# Reshaping a minibinder for ribonuclease P protein component 4

The starting design is a helical minibinder of 73 residues, set against ribonuclease P protein component 4 from a Candidatus Methanomethylophilaceae archaeon. Every structure here is computed, and every binding outcome is inferred from those structures rather than measured.

Target: MSKRSSYKRKAEKVSKIAEERIGILTELAVVALRSGKKDRAARYVDISLRICRKTKVKMPKDFPFCKECLMPLIPGYNERVRVCREKVICTCDNCGNIKRIPYIREKRT

Starting binder: GNYDYYLIDFLMEYSKEEVKAVFEYEDKYDLPEDIAMSIAKEAKENAKSPKEFIKIFKKKARKKKKIEKKKNQ

Folding the sequences together gives this model.
């Protein structure tokens, strides 16, 4: 008589596991990228996004990636960053995609 | 597709160690994703532990690489 409770527990467990797996895949994507395996890195990001769509878990906000080629973005390695006017402009070195982020000015000496 | 569903089942139902090993040996032996997932399913059906799964997966992955090499000759 606890099989219906088991189904509900399974759904909650799926979300927790999804977050863990996305963490593993995004870490593997960075490792693959740094090893020169760009297709493998993009595949891990793609798989992570598919988990997100299936389980409604979101991609980690601290994992930047190119929305066009799915490459993990590592500033100073495969992402050019410049400040222009009131925007931060990020360019993906792999595919050339450009992302423009509103710039909130804060100055220090 | 059915490939997408199996991939997600693999990711969600297998242990951390099993998942990492499949991706490791998939890359090492340059296996197509469909073949790697088929081998993972077969290994899971025959394994009683994550360590046994990894052992079976590794063996079958190596055998599949050898067969694919002969087909390409």

The binder's first two helices lie across a helical face of the target. Binder L7, I8, L11, M12 and F23 cover a nonpolar strip including target I17, A18, L25, Y44, I47 and I51. Around it, binder D4, E26, D27 and E33 form salt bridges with target K37, R40, R43 and R50.

Each variant carries replacements in the binder and is compared with the parent, the best design so far.

## M12Q/D27K

What happens with glutamine at 12 and lysine at 27?

Prediction: Binding weakens sharply, and the model finds no reliable pose. Binder M12 rests against target V14, I17 and A18, while D27 pairs with target K37 and R40. Added polarity or charge repulsion could each be responsible.

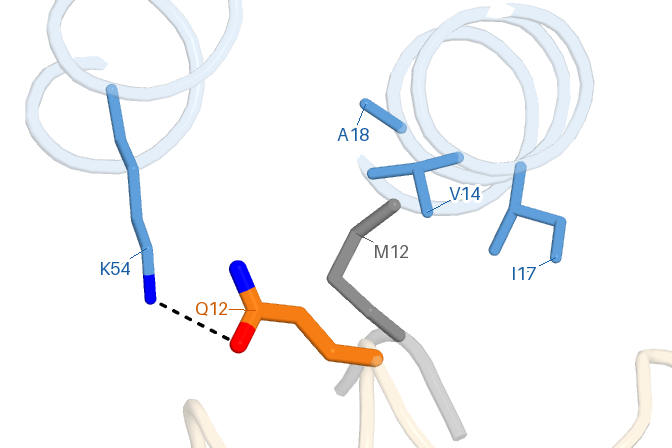
M12Q near target V14, I17, A18 and K54, with the old side chain gray, the new one orange and target residues blue. Each close-up shows one of several predicted models, with close polar atoms joined by dashes; only those that persist from model to model count as bonds in the text.

## I8Q

Does it matter if I8 turns polar?

Prediction: Affinity is essentially unchanged, and the parent stays. The side chain trades target I51 for K54, suggesting an edge position with alternative partners.

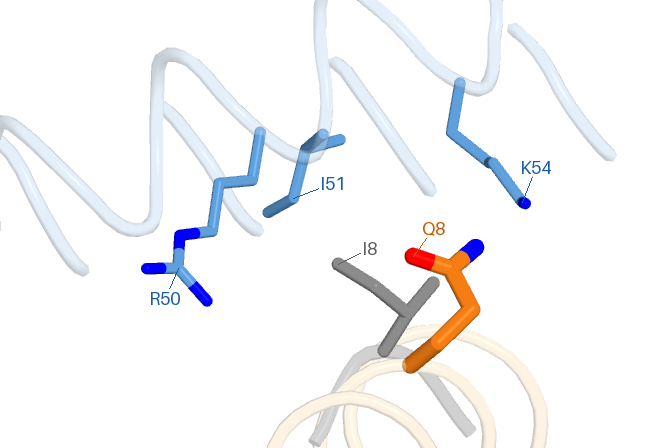
I8Q with target R50, I51 and K54.

## L7A/K16M

How do alanine at 7 and methionine at 16 fare?

Prediction: The variant is less likely to bind, by the model, and its placement is uncertain. Alanine shortens the side chain covering target I47, and methionine removes a charge beside target I24. Their effects cannot be separated.

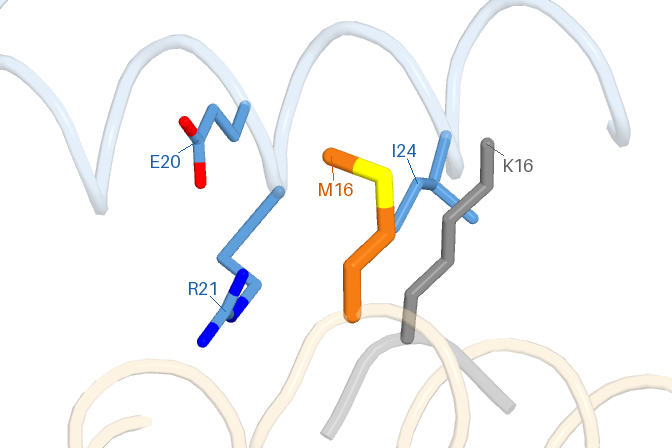
K16M with target E20, R21 and I24.

## L7H/K16W

And histidine and tryptophan at those positions?

Prediction: Affinity is expected to fall, again without a dependable pose. Polar histidine may suit target I47 poorly, or the binder may miss its lysine near target I24.

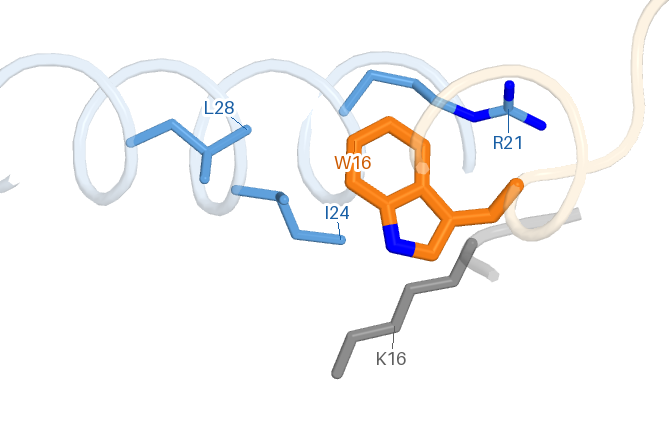
K16W with target R21, I24 and L28.

## L7W

What does tryptophan at 7 do alone?

Prediction: There is no appreciable change, so the parent remains. W7 still covers target I47, and binder D9 gains a salt bridge to target K54. Hydrophobic bulk appears acceptable here.

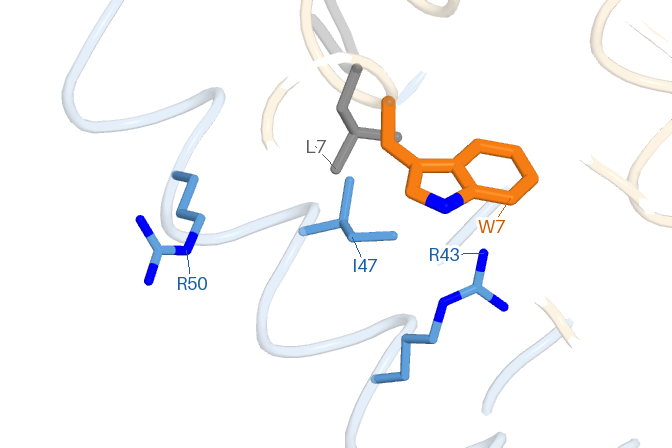
L7W with target R43, I47 and R50.

## F23Y/E26D

What follows from F23Y together with E26D?

Prediction: The modelled interaction gets weaker. Binder Y23 keeps target L25, Y44 and I47 and adds a backbone hydrogen bond with Y44. Binder D26 retains the bridge to target R43 and also engages R40. These added contacts do not explain the loss.

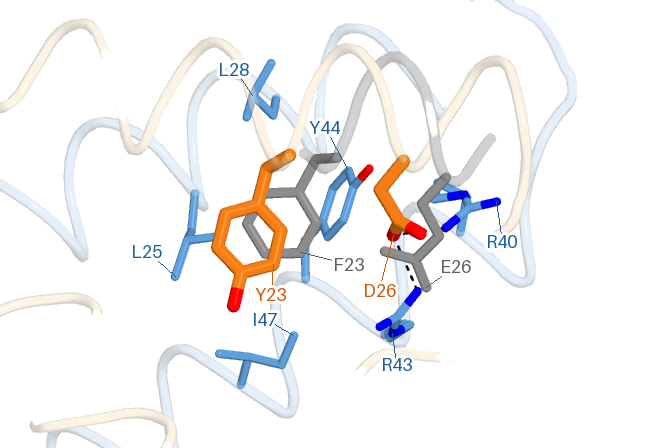
F23Y/E26D with target L25, R40, R43, Y44 and I47.

## F23I

How does isoleucine compare with phenylalanine at 23?

Prediction: It is expected to reduce affinity. Binder I23 keeps target L25 and Y44 but exchanges I47 for L28. The broad phenyl ring probably fills this site better.

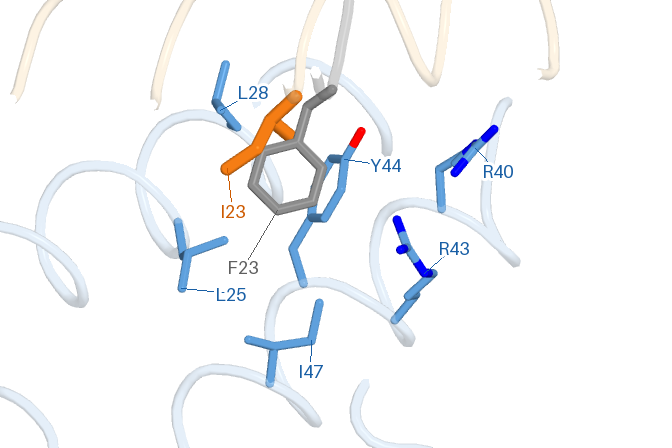
F23I with target L25, L28, Y44 and I47.

## M12F/E26Y

What about aromatic rings at 12 and 26?

Prediction: Binding stays about level, and neither replacement is kept. Binder F12 holds target I17 and A18, leaving V14 for I51 and T55. Binder Y26 gives up the bridge to target R43, lying against Y44 and hydrogen bonding to R40. Gains and losses may cancel.

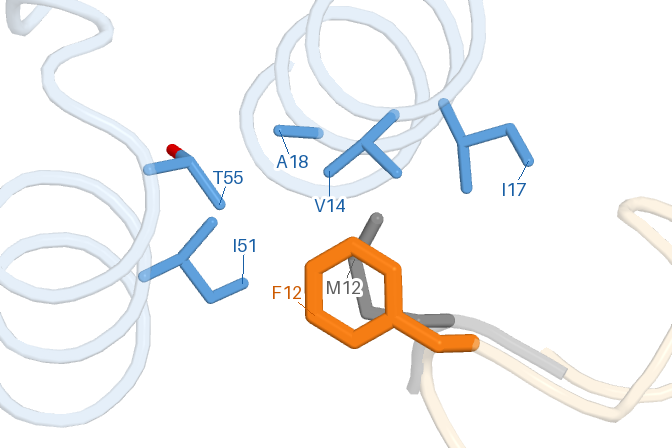
M12F with target V14, I17, A18, I51 and T55.

## D27H

Where does histidine at 27 leave the design?

Prediction: Affinity barely moves, and the parent stands. Salt bridges to target K37 and R40 give way to contact with K37, including a backbone hydrogen bond. The acid at 27 seems dispensable.

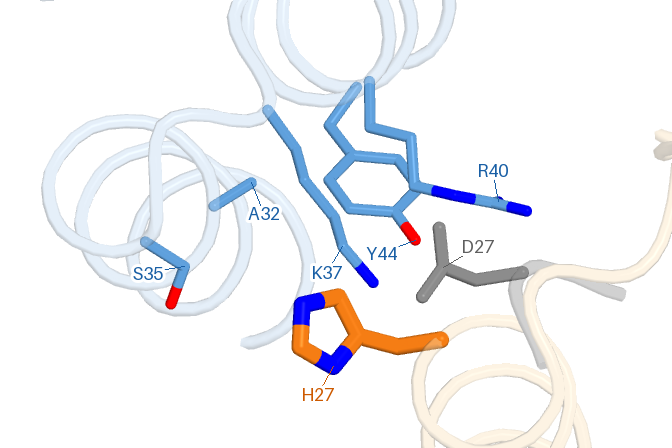
D27H with target K37, R40 and Y44.

## D9N/E26Q

What if the acids at 9 and 26 become amides?

Prediction: The pair is predicted to strengthen binding and becomes the parent. Binder position 9 has no persistent partner before or after. Q26 loses the bridge to target R43 and only grazes R40, while binder E33 lies less closely against R43. The contacts leave the gain unexplained.

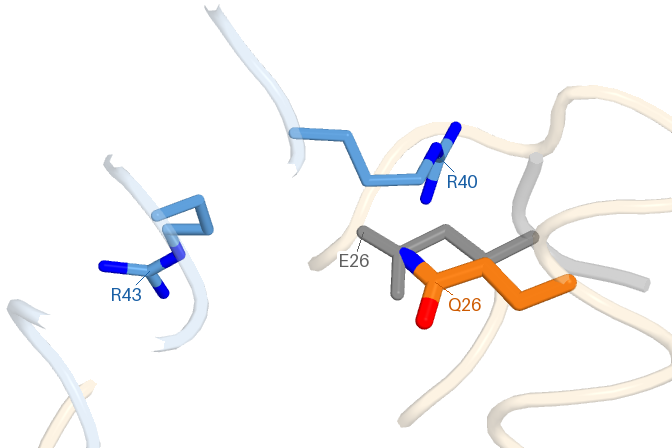
E26Q with target R40 and R43.

## M12R

How does arginine behave at 12?

Prediction: This is a predicted loss. Binder M12 lies against target I17 and A18, whereas R12 finds no lasting partner. Alongside the glutamine and phenylalanine variants, this suggests a preference for nonpolar side chains.

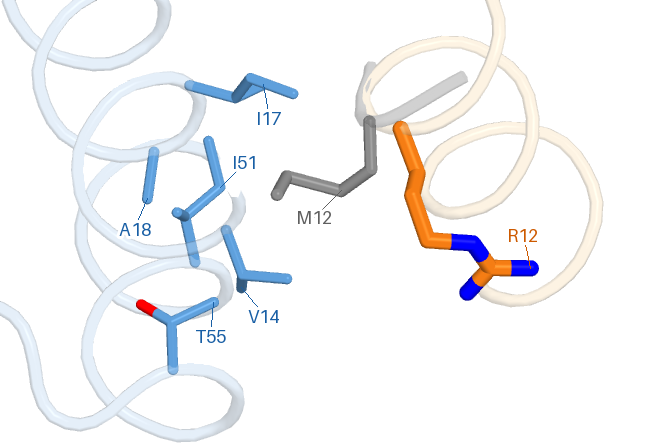
M12R with target V14, I17, A18, I51 and T55.

## D27S/K64R

What comes of serine at 27 with arginine at 64?

Prediction: The modelled interaction gets stronger, and both join the parent. Binder S27 touches target R40 without the former bridges to K37 and R40, and binder I8 gains contact with target K54. Position 64 stays off the interface, but neither replacement can be credited alone.

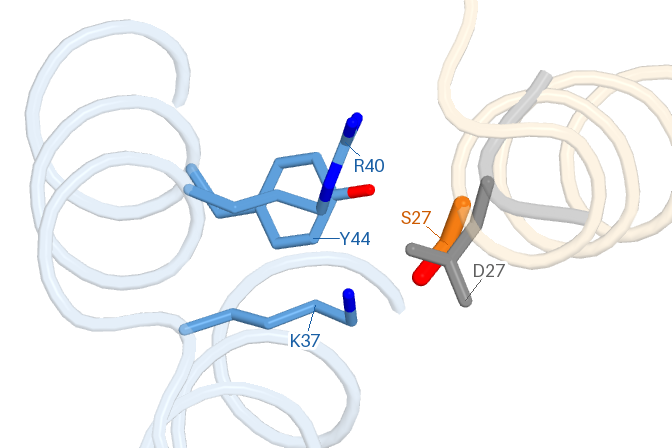
D27S with target K37, R40 and Y44.

## K16L/E33K

What is the effect of leucine at 16 and lysine at 33?

Prediction: A large loss is predicted, with no trustworthy pose. In the parent, binder K16 touches target E20 and binder E33 pairs with target R43. Reversing that charge plausibly causes repulsion, though K16L may contribute.

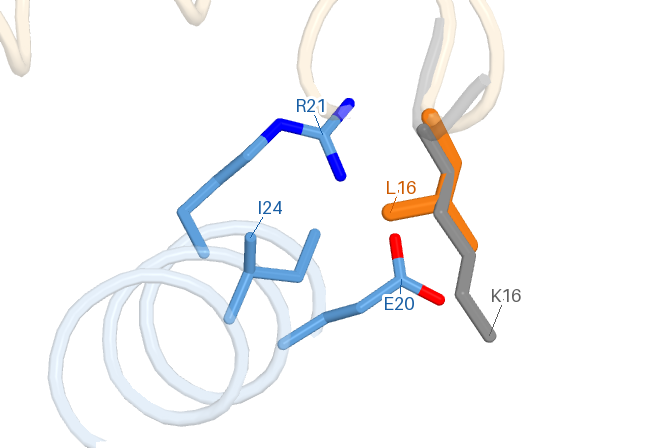
K16L, laid onto the parent's pose, with target E20, R21 and I24.

## V19L/E33D

How do the conservative replacements V19L and E33D play out?

Prediction: The variant is far less likely to bind, by the model. Binder L19 still meets target R21, and D33 bridges to target R40 as well as R43. Binder Y3 and D4 also gain contacts, so the interface offers no clear explanation.

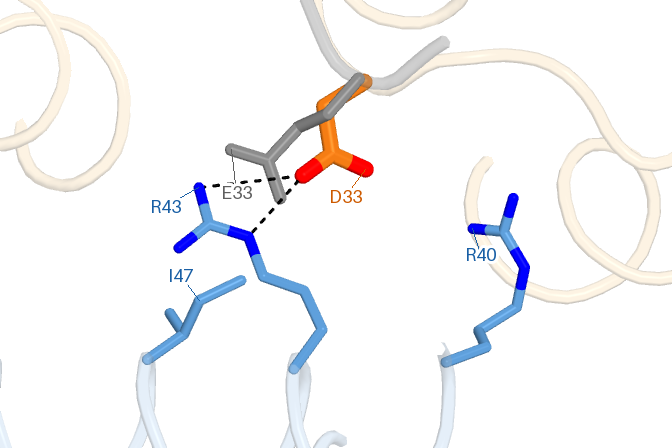
E33D with target R40, R43 and I47.

## K16I/F23E

What about isoleucine at 16 with glutamate at 23?

Prediction: Affinity is expected to drop steeply, and the model cannot settle on a pose. Glutamate puts a charge where binder F23 meets target L25, L28, Y44 and I47, a probable penalty. The lysine beside target E20 is also gone.

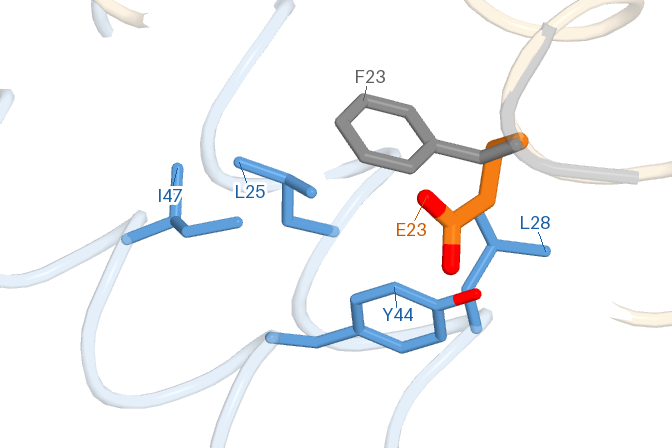
F23E, laid onto the parent's pose, with target L25, L28, Y44 and I47.

## Q26N/D30R

What do asparagine at 26 and arginine at 30 bring?

Prediction: They are predicted to weaken binding. Binder N26, like Q26, only brushes target R40. Binder D30 forms a salt bridge with that arginine, whereas R30 sets a positive charge beside it, the likelier cause.

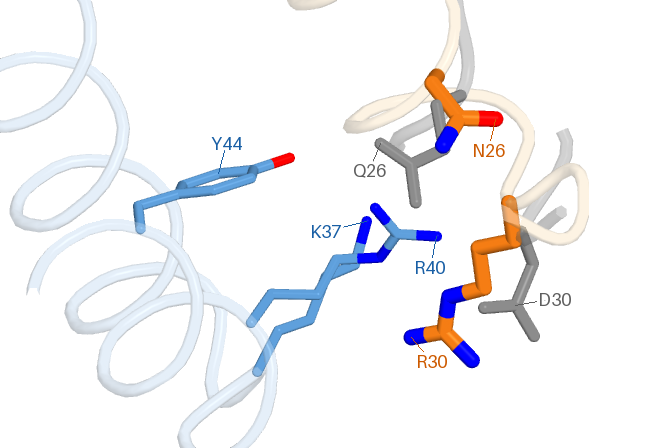
Q26N/D30R with target K37, R40 and Y44.

## E24F/Q26D

How does the binder respond to E24F with Q26D?

Prediction: The pair is expected to reduce affinity. Binder position 24 has no stable partner either way, while D26 turns a glancing contact with target R40 into a salt bridge. Both variants carrying D26 lose ground, although neither isolates it.

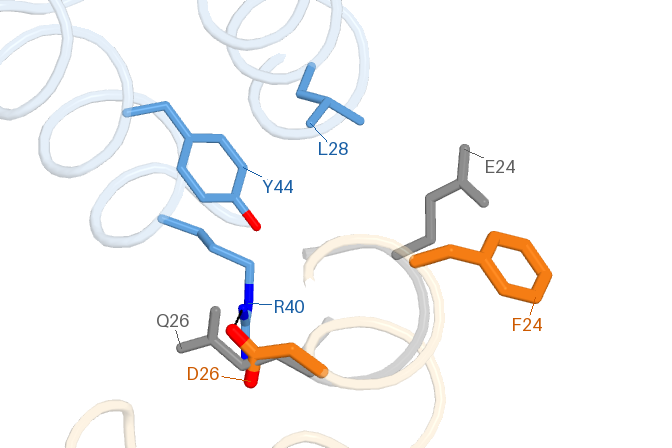
E24F/Q26D with target L28, R40 and Y44.

## Y14L

What does leucine do at loop position 14?

Prediction: It is expected to enhance affinity and is carried forward. The backbone hydrogen bond with target R21 persists. Binder D4 gains a bridge to target R43 and lies against R50, though it also nears D46. Binder L11, M12 and K16 each shed contact. The benefit may be indirect, through a shift in how the helices sit.

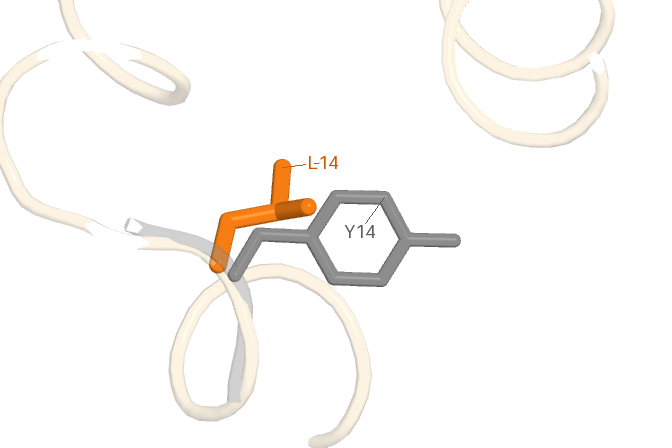
Y14L, with no target residue close enough to be drawn.

## What this target wants

The best design overall carries D9N/Y14L/E26Q/D27S/K64R. It has a confidently modelled interface and is predicted to bind far better than the start.

Final binder: GNYDYYLINFLMELSKEEVKAVFEYQSKYDLPEDIAMSIAKEAKENAKSPKEFIKIFKKKARKRKKIEKKKNQ

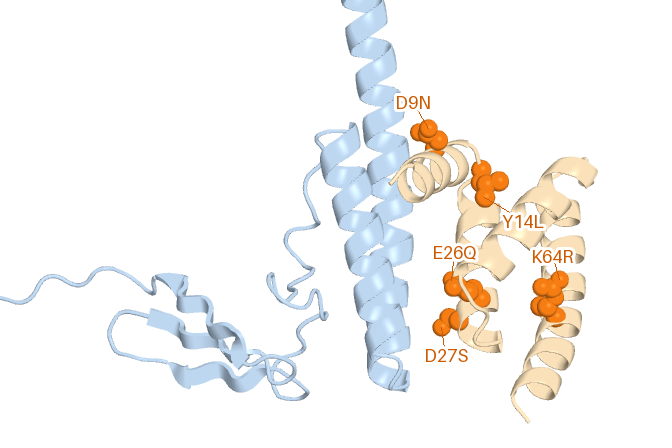
The whole final complex, with the target pale blue, the binder pale orange and side chains that differ from the start as orange spheres.

The predictions favor a nonpolar centre: binder F23 against target L25, Y44 and I47, leucine or tryptophan at 7 over target I47, and methionine or phenylalanine at 12 by target I17 and A18. Binder L11 and L14 hold target R21 through backbone hydrogen bonds, and leucine is preferred to tyrosine at 14.

At the rim, the model favors selective use of acids. Binder D4 pairs with target R43 and R50, D30 with target K37 and R40, and E33 with target R43. Binder positions 9, 26 and 27 can be neutral, with N9 and Q26 ending up hydrogen bonded to target K54 and Y44, respectively.

The predictions argue against replacing binder F23 or putting arginine at 12. From paired replacements only, they also discourage positive charge at 27, 30 or 33, hydrophobic substitutes for K16, and V19L/E33D. Above all, an extra salt bridge does not by itself signal stronger predicted binding.